Mutating a minibinder against a DUF1285 protein

The target was a DUF1285 domain-containing protein from Alphaproteobacteria.

Target sequence: MSQKEIHNYDIRIATNGDWYHEGSKINRIELVKLFASVLHKKDDNKYWLITPKEEGTIEVDDAPFVITKFDHSGSNNSAKCWFTTNLGEEILLSKINPLRVEIDNQNNPRPYIYVFRGMEALILRSVYYEVVNFAVKDQSGEYGIWSDGSFFRIGYSD

Starting binder, the first baseline: KKKKKKKKKKLSKEDEEEIEELAKRFGPKFISIFEYYAEVYAPNNPELKILAEKLIEKFKEAAKQ

In silico complex, binder last:
């Protein structure tokens, strides 16, 4: 029976955003970008490289992308916040690309921003400190950042 | 339809060596991904298209060895 080929690609994306194939780091970012262009998160919560002819799983330790740069302009309700992934994708923090913060089992924040195709980017700790330093308190007493006309919480409601 | 000939981007000696190693490393299971990328993203990503085409070329050379 002729069907779409299914593979295990033996690729792993580490928490810091580095890609590995068969345990060896993929050093050329252009190759990483090529693989990322067909990367999807399916309903099974697994990550897949998908084309019309074939698909196969890869391993992702946390998120498939990481945020390495934070930029902002404007103030308060007119602010725009931009996050740049390790692969050079610029993301406007917005209702379409929202931020969320989880707390891990060691009580450390794990901040994420939505990128596309069901996937998120983990905001690296050094970048997250910049976000926290920019944050303001809203009327409800919650800390967050304004972007694109919306308020995105990073702290707890009081 | 006749395709335009594009000026080939010359890769550094270090890039050529890395691509040769990558082509041997990844094997034939990745060829379809490189071909799909070159077809779908070429107008928007000419540098990555060149990389994909070079990897496919070296990849097939390495598979013959």
């Amino acid at each position: 029976m002729s069907q779409k080929e299914i593979h295990n690609y033996d690729i792993r994306i580490a928490t810091n955003g580095d890609w590995y194939h068969e345990g060896s780091k993929i050093n050329r970012i252009e190759l990483v970008k090529l693989f990322a262009s067909v990367l999807h998160k399916k309903d099974d919560n697994k990550y897949w490289l998908i084309t019309p002819k074939e698909e196969g799983t890869i391993e992702v330790d946390d998120a498939p992308f990481v945020i390495t740069k934070f930029d902002h302009s404007g103030s308060n309700n007119s602010a725009k916040c931009w996050f740049t992934t390790n692969l050079g994708e610029e993301i406007l923090l917005s209702k379409i690309n929202p931020l969320r913060v989880e707390i891990d089992n060691q009580n450390n924040p794990r901040p994420y921003i939505y990128v596309f195709r069901g996937m998120e980017a983990l905001i690296l700790r050094s970048v997250y400190y910049e976000v926290v330093n920019f944050a303001v308190k809203d009327q409800s007493g919650e800390y967050g950042i304004w972007s694109d006309g919306s308020f995105f919480r990073i702290g707890y409601s009081d | 339809k006749k395709k335009k000939k594009k000026k080939k981007k010359k890769l550094s000696k270090e890039d050529e060596e890395e691509i040769e190693e990558l082509a041997k490393r990844f094997g034939p299971k990745f060829i379809s991904i490189f071909e799909y990328y070159a077809e779908v993203y070429a107008p928007n990503n000419p540098e990555l298209k060149i990389l994909a085409e070079k990897l496919i070329e070296k990849f097939k050379e390495a598979a013959k060895q």

All structures and outcomes below were predictions from a structural model, and none was verified by experiment.

1. The first mutant was p.Arg25His + p.Leu51Met. Binder Arg25 had hydrogen-bonded to the backbone of target His21 and Ser24, while binder Leu51 lay against target Arg28, Glu30 and Leu31. With both mutations made, predicted binding was comparable, and the baseline stayed. The histidine hydrogen-bonded to target His21 but lost Ser24, and the methionine kept target Arg28 and Leu31 but lost Glu30. The remaining contacts apparently sufficed.

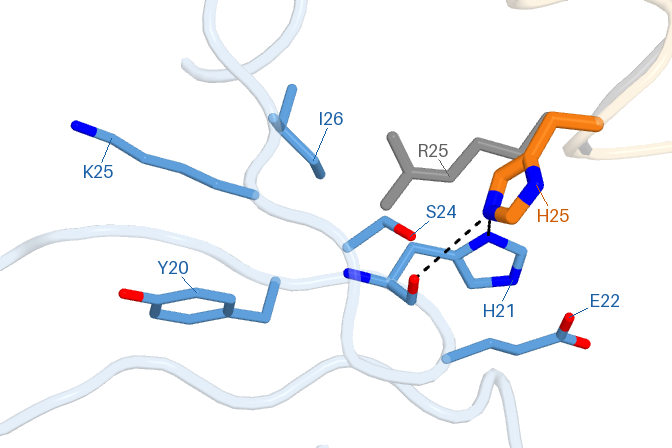
Close-up of p.Arg25His, with the old side chain gray, the new one orange, and target residues including His21 and Ser24 blue. Each close-up shows one of several predicted models, with close polar atoms joined by dashes; the text follows the consensus of the predictions, so the two can differ.

2. Next, p.Phe30Leu replaced a binder ring nestled among target Tyr9, Ile11, His21 and Phe35. The computed verdict was a severely impaired binder, and the mutation was dropped. No reliable bound arrangement emerged. Leucine was probably too small, and the wrong shape, to fill this largely aromatic pocket.

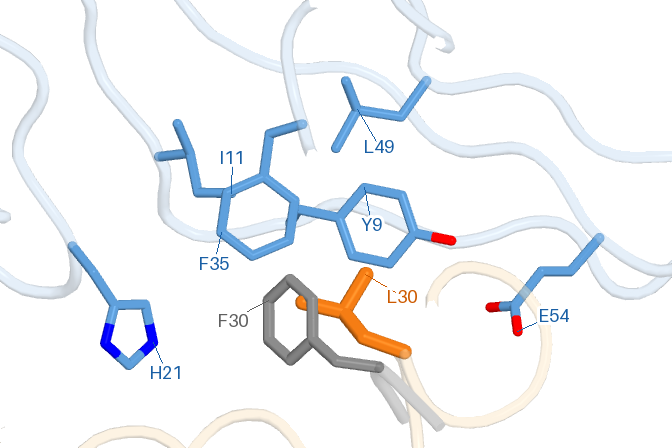
The p.Phe30Leu site with target Tyr9, Ile11, His21 and Phe35.

3. The mutation p.Ser32Ala removed a hydroxyl from a binder residue resting against target Lys53 and Glu54. Predicted affinity was classed as unaltered, so serine stayed. Alanine still touched target Glu54, though not Lys53, suggesting that the hydroxyl contributed little here.

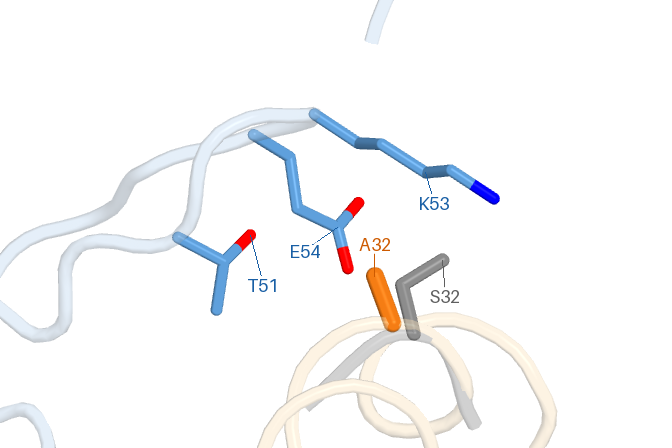
The p.Ser32Ala site with target Thr51, Lys53 and Glu54.

4. In p.Arg25Met, the binder gave up the charged side chain that reached target His21 and Ser24. Modelled affinity stood level with that of the baseline, which was retained. Methionine bonded to target His21 through its own backbone, while binder Lys29 gained a hydrogen bond to the backbone of target Tyr9 and a salt bridge to target Asp10. These may have offset the losses.

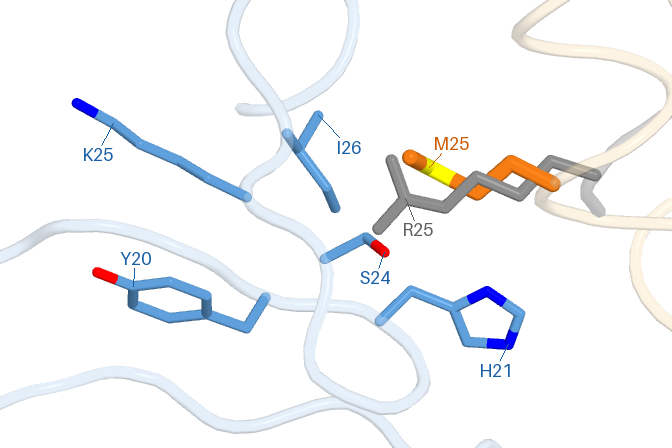
The p.Arg25Met site with target His21, Ser24 and Ile26.

5. With p.Phe34Leu, the binder lost a ring that had covered target Leu31, Leu34 and Phe35. The mutant was predicted to be on par with the baseline and was not adopted. Leucine reached only target Leu34, and binder Lys29 formed a salt bridge with target Glu22. Position 34 seemed much less dependent on a ring than position 30.

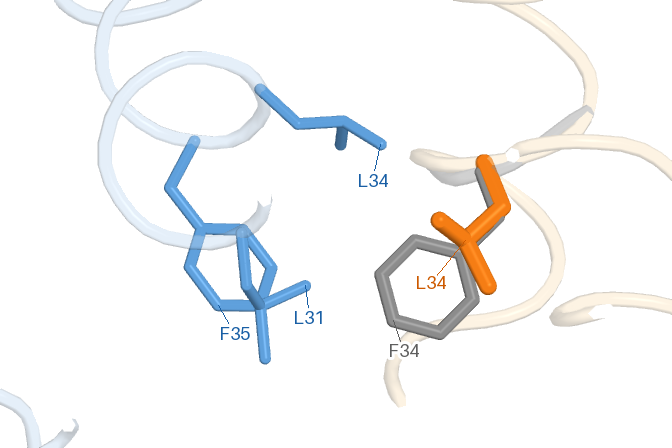
The p.Phe34Leu site with target Leu31, Leu34 and Phe35.

6. The mutation p.Arg25Phe put an aromatic ring where the binder's arginine had bonded to target His21 and Ser24. Expected affinity was maintained, leaving the baseline unchanged. Phenylalanine leaned on both residues and bonded to His21 through its own backbone, so packing could apparently stand in for arginine's polar contacts.

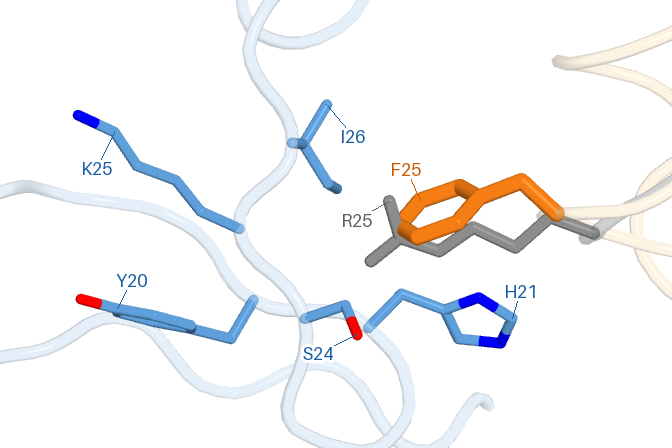
The p.Arg25Phe site with target His21, Ser24 and Ile26.

7. This mutant combined p.Tyr41Gln + p.Lys60Glu. Binder Tyr41 had rested on target Ser37 and hydrogen-bonded to its backbone, whereas binder Lys60 had no lasting target contact. With both made, predicted binding was far better, and the pair entered the baseline. Gln41 hydrogen-bonded to target Ser37, Glu60 found no steady partner, and binder Leu22 gained contact with target Arg28. Glutamine may have suited the polar serine better, or glutamate may have helped by reducing the lysine-rich binder's positive charge. Neither was tested alone.

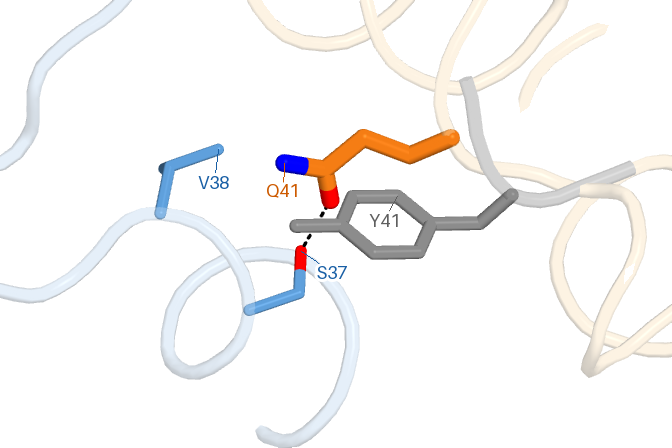
The p.Tyr41Gln site with target Ser37 and Val38.

8. Then came p.Arg25Gln + p.Tyr36Val. Binder Arg25 had bonded to target His21 and Ser24, and binder Tyr36 had spanned target Val38, Thr51 and Pro52. Computed affinity stood below that of the baseline, and neither mutation was kept. Glutamine made only a backbone hydrogen bond to target His21, and valine reached only target Thr51. Losing tyrosine's broad surface was a plausible cause, though the two effects could not be separated.

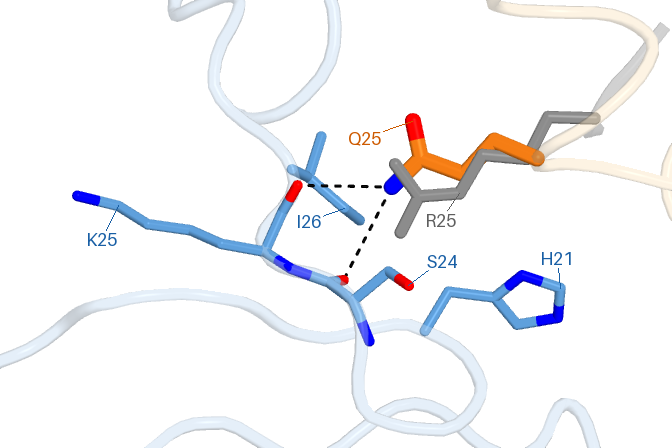
The p.Arg25Gln site with target His21, Ser24 and Ile26.

9. The pair p.Arg25Met + p.Phe30Asp altered both the binder's link to target His21 and Ser24 and its ring among target Tyr9, Ile11, His21 and Phe35. The mutant was predicted to be a far poorer binder than the baseline and was discarded. It could not be placed on the target with confidence. Since p.Arg25Met alone had been tolerated earlier, the likelier cause was putting a charged aspartate into a hydrophobic pocket.

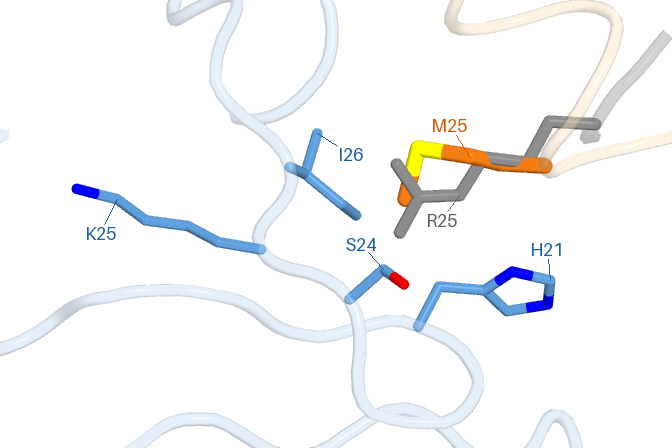
The p.Arg25Met site with target His21, Ser24, Lys25 and Ile26.

10. In the binder's third helix, p.Leu48Phe enlarged a residue lying across target Glu30, Lys33 and Leu34. Predicted affinity decreased sharply, so leucine stayed. Phenylalanine touched only target Glu30. The rigid ring probably could not settle against the target helix as leucine had.

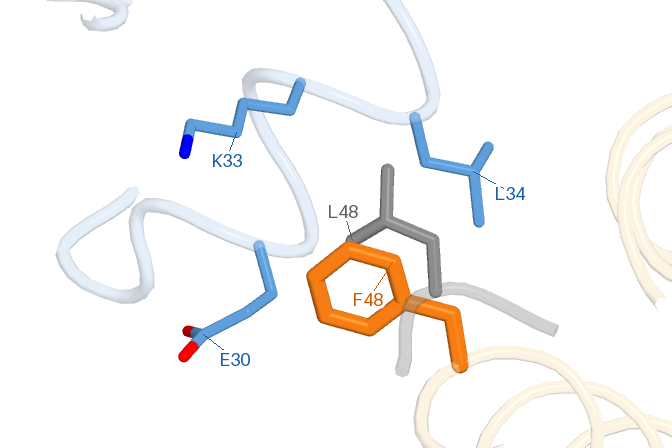
The p.Leu48Phe site with target Glu30, Lys33 and Leu34.

11. The mutation p.Arg25Ser shortened the binder side chain that reached the backbone of target His21 and Ser24. With it in place, binding was expected to be poorer, and arginine was retained. Serine merely grazed target His21 and Glu22. Histidine, methionine and phenylalanine had been tolerated on the earlier baseline, so the position seemed to need size more than charge.

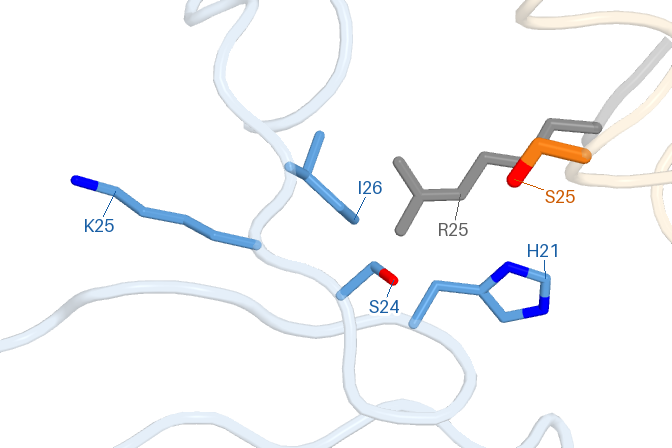
The p.Arg25Ser site with target His21, Ser24 and Ile26.

12. In the binder's first helix, p.Lys7Ala replaced a lysine with no persistent target contact. The modelled verdict was a greatly impaired binder, and the baseline held. Alanine made no steady contact either. Binder Leu22 lost touch with target Arg28, but the contacts did not explain so large a drop.

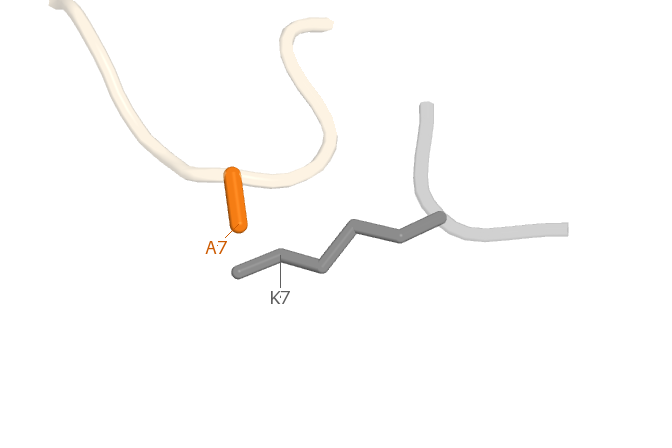
The p.Lys7Ala site, with the old binder laid onto the new pose and no target residue near enough to draw.

13. The mutant p.Gln41Tyr + p.Leu51Tyr restored tyrosine where binder Gln41 had bonded to target Ser37, and added another where binder Leu51 had met target Glu30 and Leu31. Predicted affinity was classed as heavily compromised, and both were rejected. Tyr41 touched target Ser37 without a hydrogen bond, while Tyr51 only brushed target Arg28. The lost bond, the lost packing or both could have been responsible.

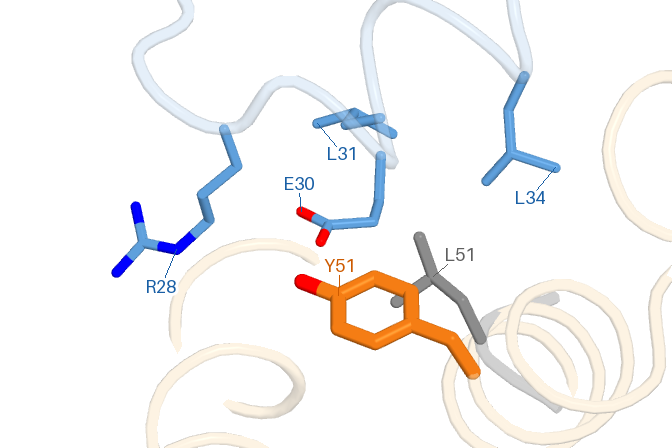
The p.Leu51Tyr site with target Arg28, Glu30, Leu31 and Leu34.

14. With p.Glu18Ile, a hydrophobic residue replaced a binder glutamate that formed a salt bridge with target Arg28. Expected affinity stood far below that of the baseline, so glutamate stayed. Isoleucine lay against the arginine but could not pair with its charge, and binder Asp15 lost its own bridge to it. Target Arg28 apparently needed acidic partners.

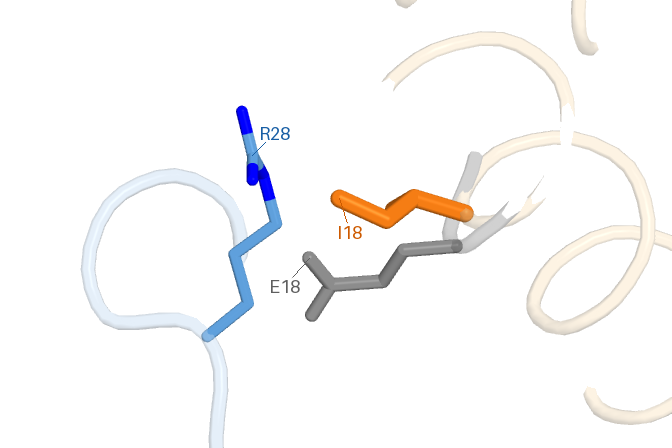
The p.Glu18Ile site with target Arg28.

15. Next was p.Ser32Gly + p.Leu55Asn. Binder Ser32 had touched and hydrogen-bonded to target Glu54, and binder Leu55 had just skimmed target Leu31. The mutant was predicted to bind much more weakly than the baseline and was set aside. Glycine bonded to target Glu54 through its backbone, and asparagine had no steady target contact. Both residues favor helices less than those they replaced, so either may have destabilized the binder.

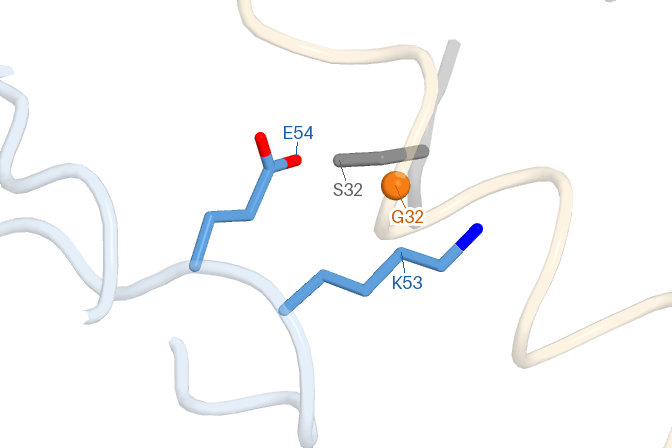
The p.Ser32Gly site with target Lys53 and Glu54.

16. The mutation p.Pro43Asp changed a proline late in the binder's second helix that made no regular contact with the target. Computed affinity increased, and Asp43 joined the baseline. Aspartate had no steady target partner either, so the contacts offered no explanation. A more relaxed local backbone or a lower net positive charge may have helped.

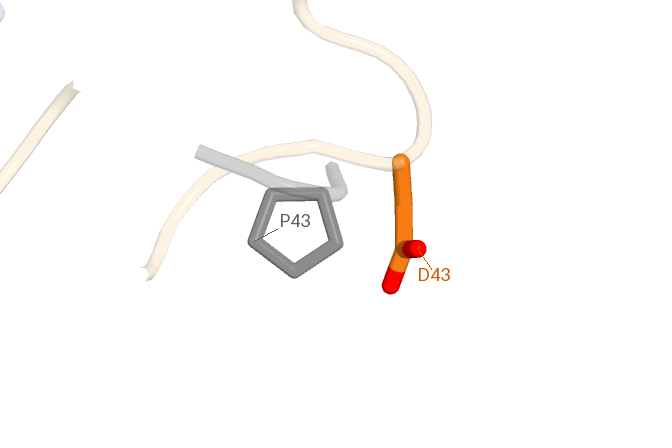
The p.Pro43Asp site, with no target residue near enough to draw.

17. In p.Leu51Phe, a ring replaced a binder leucine that by then rested on target Glu30 and Leu34. With this mutation made, predicted binding was better, and it was carried forward. Phenylalanine covered target Arg28, Glu30, Leu31 and Leu34, while binder Phe34 and Leu48 also gained contact with target Leu34. The ring probably filled this patch more completely. Tyrosine's hydroxyl may have prevented the same fit in mutant 13, although that mutant also changed position 41.

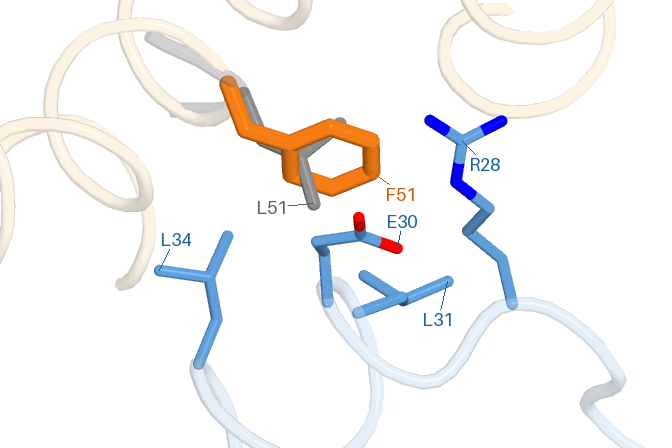
The p.Leu51Phe site with target Arg28, Glu30, Leu31 and Leu34.

18. The mutation p.Ala52Val added bulk to a binder alanine sitting against target Leu34. The predicted verdict was a strongly impaired binder, and alanine stayed. Valine still touched target Leu34, but binder Leu48 and Phe51 no longer did. Its branched side chain probably crowded those neighbors away.

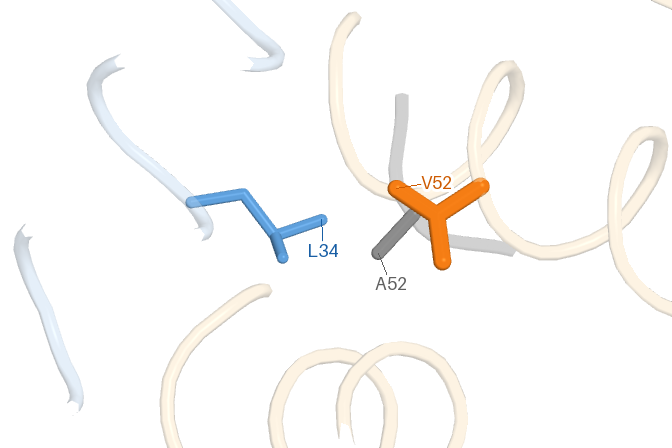
The p.Ala52Val site with target Leu34.

The best design overall was mutant 17, carrying p.Tyr41Gln + p.Pro43Asp + p.Leu51Phe + p.Lys60Glu. It was predicted to bind far better than the starting binder, with a confidently modelled interface.

Final sequence: KKKKKKKKKKLSKEDEEEIEELAKRFGPKFISIFEYYAEVQADNNPELKIFAEKLIEKFEEAAKQ

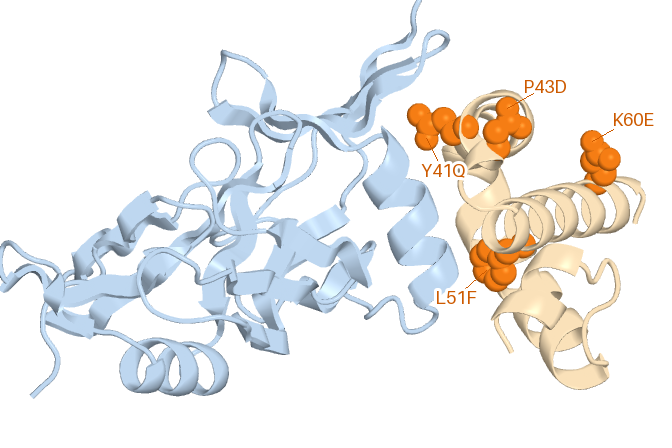
The whole final complex, with the target pale blue, the binder pale orange, and side chains that differ from the start as orange spheres.

The predictions favored a hydrophobic face on the binder's second helix, with aromatic Phe30 among target Tyr9, Ile11, His21 and Phe35. Binder Phe26, Ile33, Phe34, Tyr36 and Tyr37 extended that face, though only position 34 was tested alone, and it accepted leucine. On the third helix, they favored a close fit around target Leu34: leucine at binder position 48, phenylalanine at 51 and a small alanine at 52.

Around this core, the preferred binder had acidic Asp15 and Glu18 facing target Arg28, a sizeable residue at 25 beside target His21, and serine or alanine at 32. It also had Gln41 bonded to target Ser37, a mutation favored together with Glu60, and Asp43 outside the contact surface.

The predictions argued against a smaller or charged residue at binder position 30, serine at 25, loss of the acid at 18, extra bulk at 48 or 52 and, for unclear reasons, alanine at 7. Valine at 36, tyrosine at 51, glycine at 32 and asparagine at 55 were also suspect, but were tried only alongside another mutation.